Designing a minibinder against a DUF86 domain-containing protein

Target sequence: MKRDYKLFIKDILECIARIDEFIKGIDFDKFVQDDKTSSAVVRKIEIIGEATKNIPKHIRQRYKDVPWSDMAKMRDKITHFYFGIDYEVVWKVIKERLPEIKPIIHKILDEMEE

Starting binder sequence: QPEDWSDPEYRRKARRRVLILLKRYAREARGGLSLEAIAAQMRYYSPQYKHQLDDPEFLAEARAAIAAQ

A model of the two together, with the target as the first chain:
């Protein structure tokens, strides 16, 4: 059974792009106050984690500079409180971690289409 | 920016931020958690907010704001 891990790579990039669009022009305080936007962002983070888990082991081993474990556990990493999500951690992920990850993932997709 | 508790503007911004967070967490809990339980978790993970979270007058203000939302 070959293929379609390319679709999971595309899903990750699409989620990052949608998150960037959702938070354009807002600061942290507005992000927390906007239940719709912050909930949509958390959902996209969940999809990133799920897509990452579907990437085959041999691909993850081929691209070792990608933080696969952190990406797969992204939902767990934002759930600091026993009652739920720590929105300060969410903000750190979307403003710092995802921008670092994006170009690395984009390079994988570019290499697949050559 | 570094924390500057001698700066009134910093204190005002910190109080506003913590109030926003407490209101959000209270909405998500849907009345299932006390403000004190939420505050205890925030103290553990965000110790920079302990000045607000240990202030009874601030917590009374937060409780009122949560009830009004």
């Amino acid at each position: 059974m070959k293929r379609d891990y390319k679709l999971f790579i595309k899903d990750i990039l699409e989620c990052i792009a949608r998150i960037d669009e959702f938070i354009k022009g807002i600061d942290f305080d507005k992000f927390v106050q906007d239940d719709k936007t912050s909930s949509a962002v958390v959902r996209k983070i969940e999809i990133i984690g799920e897509a990452t888990k579907n990437i085959p082991k041999h691909i993850r081993q081929r691209y070792k500079d990608v933080p696969w474990s952190d990406m797969a556990k992204m939902r767990d990493k934002i759930t600091h409180f026993y009652f739920g999500i720590d929105y300060e951690v969410v903000w750190k992920v979307i403003k710092e971690r995802l921008p670092e990850i994006k170009p690395i993932i984009h390079k994988i997709l570019d290499e697949m289409e050559e | 920016q570094p924390e500057d508790w001698s700066d009134p503007e910093y204190r005002r911004k910190a109080r506003r931020r913590v109030l926003i967070l407490l209101k959000r967490y209270a909405r998500e809990a849907r009345g299932g958690l006390s403000l004190e339980a939420i505050a205890a978790q925030m103290r553990y993970y965000s110790p920079q907010y302990k000045h607000q979270l240990d202030d009874p007058e601030f917590l009374a203000e937060a409780r009122a704001a949560i009830a009004a939302q």

All structures and binding effects here are computed estimates, and none has been tested by experiment.

1. What does Y25F do to the starting binder, our first template (the best design so far)? The variant is predicted to bind more weakly. In the binder's first helix, Tyr25 rests against the target's Phe81, Phe83 and Tyr87 and hydrogen-bonds to the Tyr87 backbone. Phenylalanine keeps the packing but lacks the hydroxyl for that bond, which may explain the loss. Binder Ser46 also loses its hydrogen bond to target Glu88.

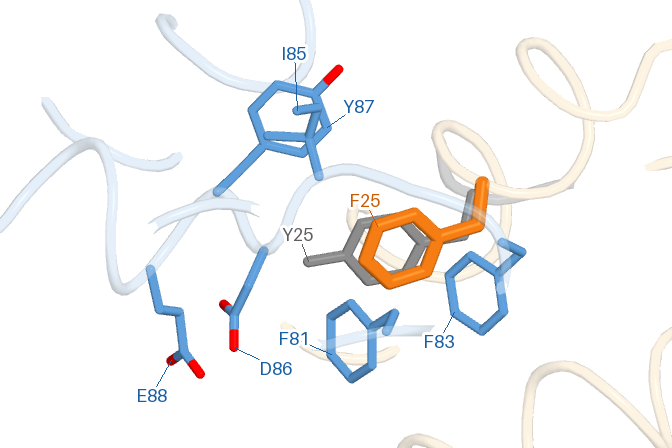
Y25F beside target Phe81, Phe83 and Tyr87, with the old side chain in gray, the new one in orange and target residues in blue. Dashes in these pictures mark polar contacts in a single prediction; a bond that most other predictions lack is treated as absent in the text.

2. How do I20V and Y25K fare together in the first helix? The pair is predicted to be neutral, so the template stays. Like isoleucine, binder Val20 touches target Asp29, Val32 and Gln33. Lys25 gives up packing on target Phe81 and Tyr87 but hydrogen-bonds to the backbone of Phe83 and Ile85, while binder Arg17 switches its salt bridge from target Asp29 to Glu88. A hydrogen-bond donor at position 25 may offset lost packing, though neither substitution is tested alone.

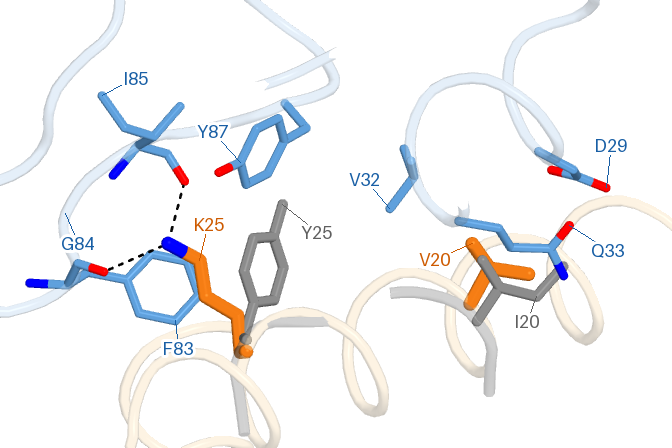
Y25K and I20V with target Asp29, Val32, Gln33, Phe83, Ile85 and Tyr87.

3. What happens with R17Y, earlier in the same helix? This substitution is expected to hurt. Binder Arg17 lies against target Phe28 and forms a salt bridge with Asp29. Tyrosine still meets Phe28, but it is uncharged, and the missing bridge is a likely cause. Several other contacts also shift, mostly around target Glu88.

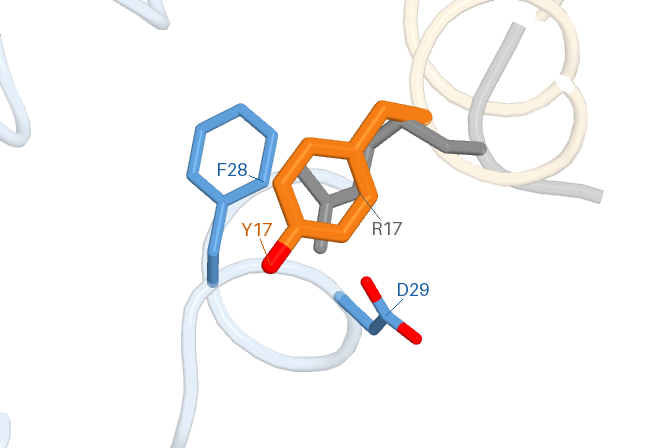
R17Y near target Phe28 and Asp29.

4. What about R24K, which exchanges one positive side chain for another? The variant is predicted to bind more tightly and becomes the template. Binder Lys24, in the first helix, keeps arginine's salt bridge to target Asp35, its hydrogen bonds to Ser38 and the Val32 backbone, and its packing on Val32 and Tyr87. It drops a hydrogen bond to Tyr87 and the packing on Asp35. With no new contacts to explain the gain, one guess is that the smaller amine fits this site better.

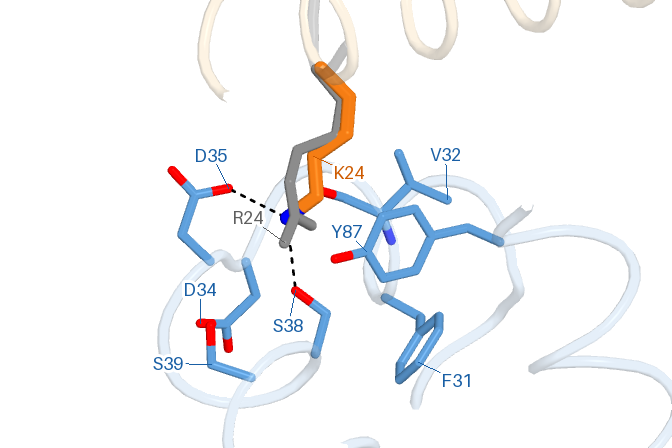
R24K among target Val32, Asp35, Ser38 and Tyr87.

5. What comes of pairing R27L in the first helix with Y45L in the second? By the model, this variant is far less likely to bind. Binder Leu27 cannot replace arginine's salt bridge to target Asp35, and binder Glu28 now lies close to that similarly negative residue. Leu45 still touches target His80 and Phe81 but loses tyrosine's hydrogen bond to the His80 backbone. Binder Gln41 also loses its bond to the backbone of target Tyr82. Either substitution, or both, could be responsible.

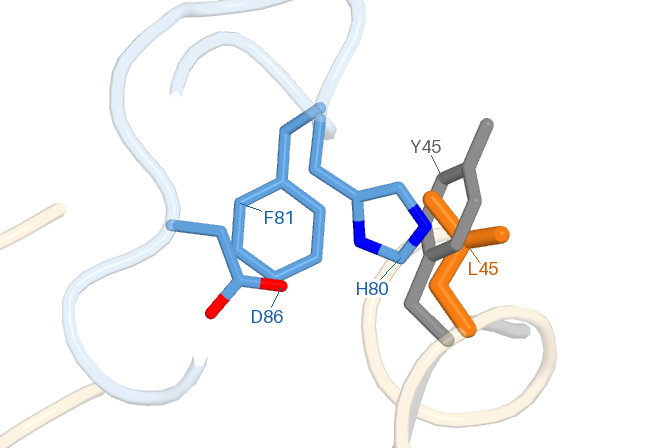
Y45L beside target His80 and Phe81.

6. How does the first helix respond to E28V? Predicted binding is about the same, and the template is unchanged. Binder Glu28 touches and hydrogen-bonds to target Tyr87, whereas the short, nonpolar valine makes no lasting contact with the target. The glutamate's interactions therefore seem dispensable.

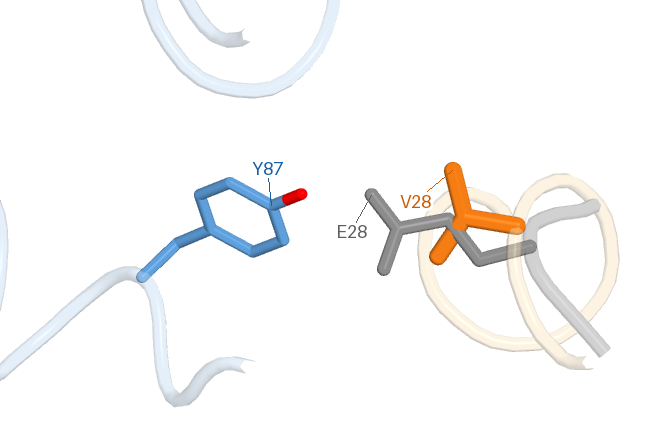
E28V near target Tyr87.

7. What is the effect of E36R, a charge reversal in the second helix? It is predicted to be neutral and is not kept. Neither side chain at binder position 36 steadily touches the target, which probably explains why the charge matters so little.

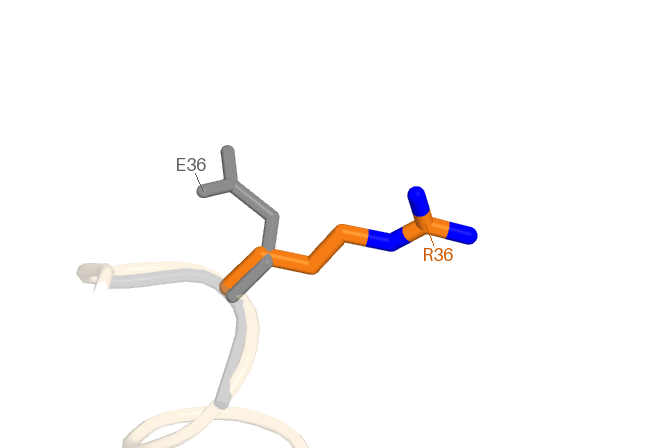
E36R, with no target residue close enough to be drawn.

8. And Q41E, further along that helix? It is expected neither to help nor to hurt, so the template keeps Gln41. The similarly shaped glutamate also lies against target Phe81, Tyr82 and Phe83 and hydrogen-bonds to the Tyr82 backbone. Binder Tyr45 loses its bond to the backbone of target His80, apparently at little cost.

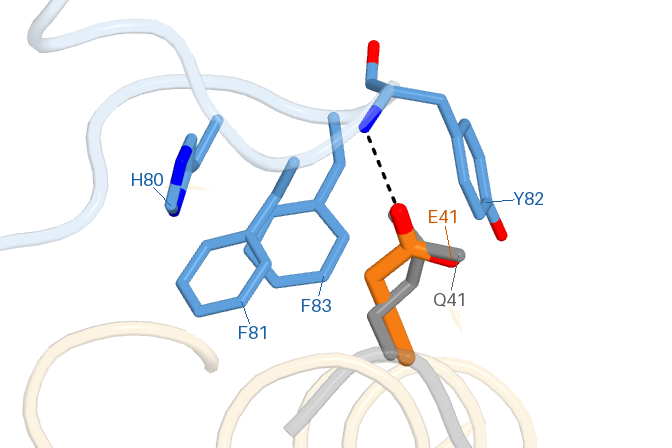
Q41E against target Phe81, Tyr82 and Phe83.

9. How does R17H compare with the template? The variant is predicted to bind more weakly. Binder His17 keeps the contact with target Phe28 but makes a hydrogen bond to Asp29 in place of the salt bridge. Shorter than arginine and mostly uncharged at neutral pH, histidine is probably a poorer partner for that carboxylate.

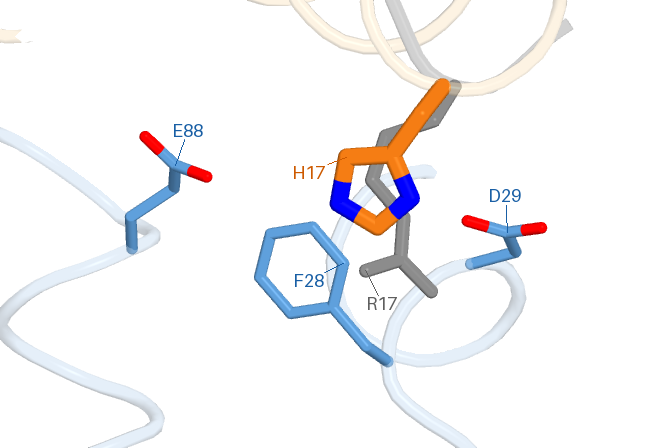
R17H near target Phe28, Asp29 and Glu88.

10. What does R17Y do now that the template carries Lys24? Here it is predicted to be strongly deleterious. Binder Tyr17 leans on both Phe28 and Asp29 of the target, but the salt bridge is gone. Packing alone appears unable to replace the charge pair, although the contacts do not show why the penalty is larger this time.

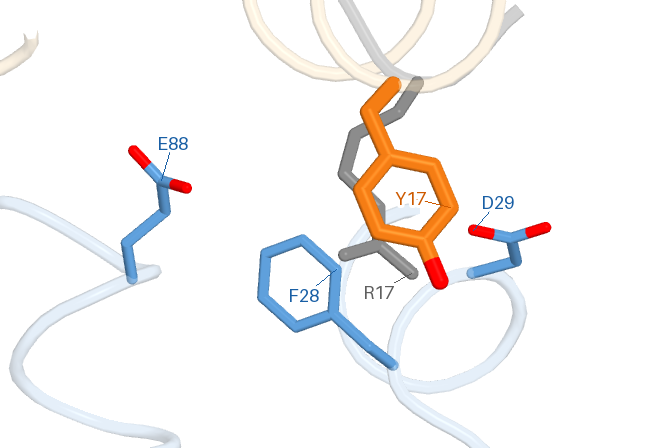
R17Y with target Phe28, Asp29 and Glu88.

11. What follows from Y49L in the third helix? The variant is about as likely to bind as the template, by the model, and is set aside. Binder Tyr49 rests on target Glu88 and hydrogen-bonds to it, while leucine only grazes it. This bond seems to contribute little.

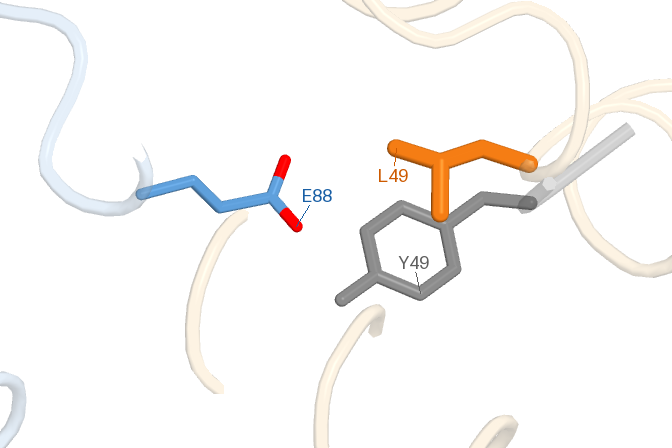
Y49L near target Glu88.

12. How does the binder fare with R17D? This substitution is expected to hurt a great deal. Binder Asp17 still touches target Phe28, but it loses the salt bridge and brings a negative charge toward Asp29, which may repel it. Farther away, binder Tyr25 and Gln41 both lose contact with target Phe81, and Gln41 loses its bond to the Tyr82 backbone.

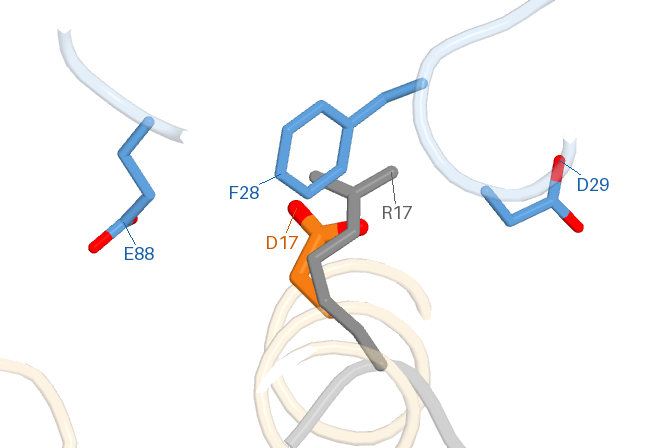
R17D near target Phe28, Asp29 and Glu88.

13. What do Y45T in the second helix and Q48N in the third do together? The variant is predicted to bind much more weakly. Binder Thr45 touches target His80 but loses the backbone hydrogen bond and the contact with Phe81. Asn48 gives up only a glancing contact with target Glu88. Binder Tyr25, Ile38 and Gln41 also lose contacts along the target's Phe81 to Phe83 stretch. Tyrosine's large ring may support this whole patch, but the paired substitutions leave that uncertain.

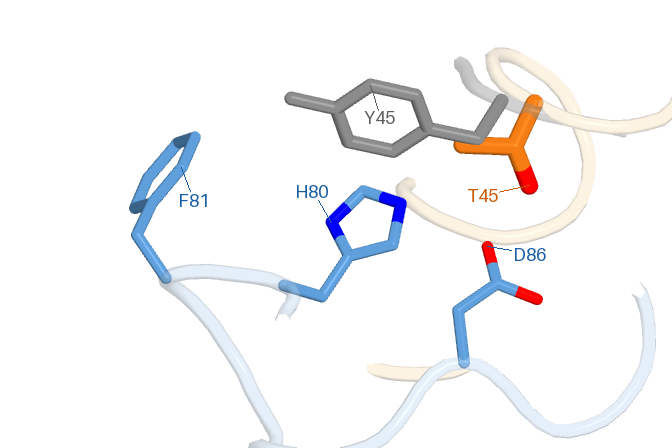
Y45T beside target His80 and Phe81.

14. What if E28D shortens the acidic side chain in the first helix? The substitution is predicted to be deleterious. Binder Asp28 still hydrogen-bonds to target Tyr87 but no longer packs against it, and binder Lys24 loses its bond to the backbone of target Val32. Since valine is tolerated here without touching Tyr87, lost packing is an unlikely cause. The shorter acid may instead disturb Lys24, or suit the helix poorly.

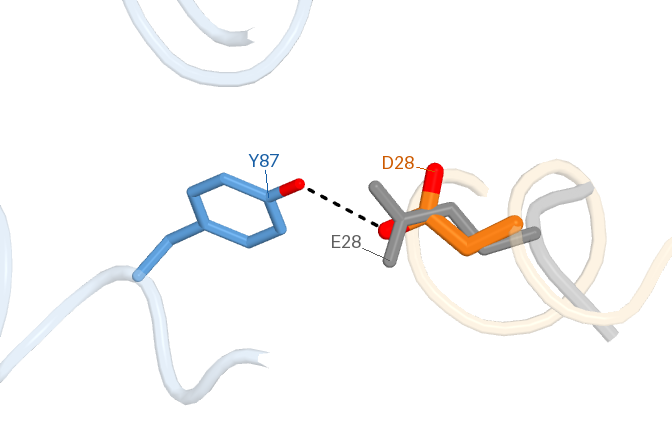
E28D near target Tyr87.

15. What does S46H do in the loop after the second helix? It is expected to help, and this variant becomes the template. Binder Ser46 offers just a hydrogen bond to target Glu88. Histidine lies against target Phe81, Asp86 and Glu88 and hydrogen-bonds to Asp86 instead. Its polar ring plausibly suits a site that is part aromatic and part acidic, filling space that serine cannot reach.

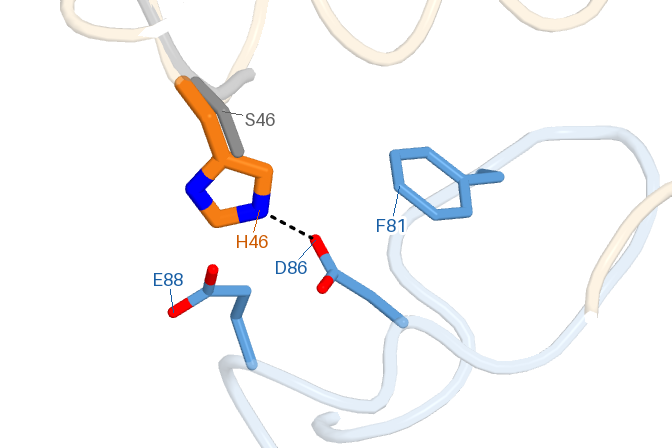
S46H among target Phe81, Asp86 and Glu88.

16. How does A14L in the first helix combine with L33V in the following loop? The pair is predicted to be beneficial, and both substitutions enter the template. Binder position 14 has no lasting target contact before or after, and Val33 keeps leucine's contact with target Phe83 while losing Tyr82. Binder Arg17 gains packing on target Asp29, and binder Tyr45 loses its bond to the His80 backbone. These shifts do not clearly explain the gain, and neither substitution can be credited alone.

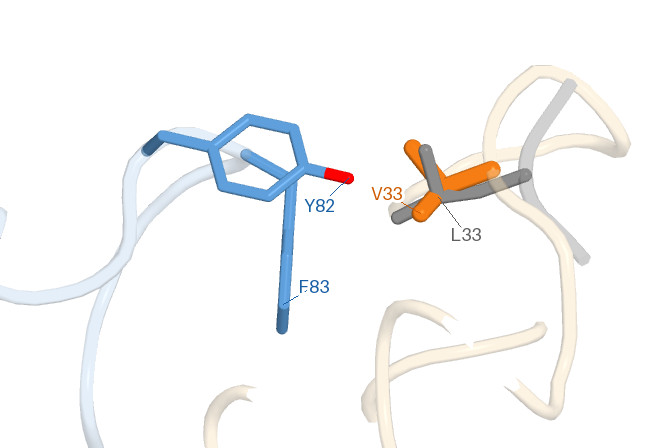
L33V near target Tyr82 and Phe83.

The best design overall carries A14L, R24K, L33V and S46H. It is predicted to bind much more tightly than the starting binder, and its modeled interface is a confident one.

Final binder sequence: QPEDWSDPEYRRKLRRRVLILLKKYAREARGGVSLEAIAAQMRYYHPQYKHQLDDPEFLAEARAAIAAQ

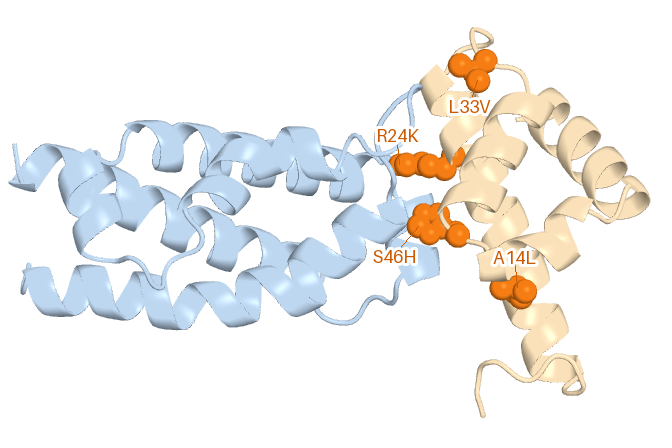
The final complex, with the target in pale blue, the binder in pale orange and side chains that differ from the start as orange spheres.

What does this target want from a binder? The predictions favor positive side chains on the first helix facing its acidic residues: arginine at binder position 17 for target Asp29, and lysine over arginine at 24 for Asp35. Binder Arg27 also pairs with Asp35, though it is never replaced alone. Beside these, binder Ile20 and Leu21 supply nonpolar packing around target Val32.

On the target's aromatic stretch from His80 to Tyr87, the predictions favor packing combined with hydrogen bonding. Binder position 25 seems to need a donor that reaches the target backbone, 41 accepts glutamine or glutamate, and 46 does better with histidine than serine. Binder Val33 and Ile38 cover target Phe83, and tyrosine looks the safest choice at 45, on the evidence of paired substitutions.

The binder tolerates Val28, Arg36 and Leu49, with no predicted gain. The predictions disfavor tyrosine, histidine or aspartate at 17, phenylalanine at 25, aspartate at 28, and the pairs R27L with Y45L and Y45T with Q48N.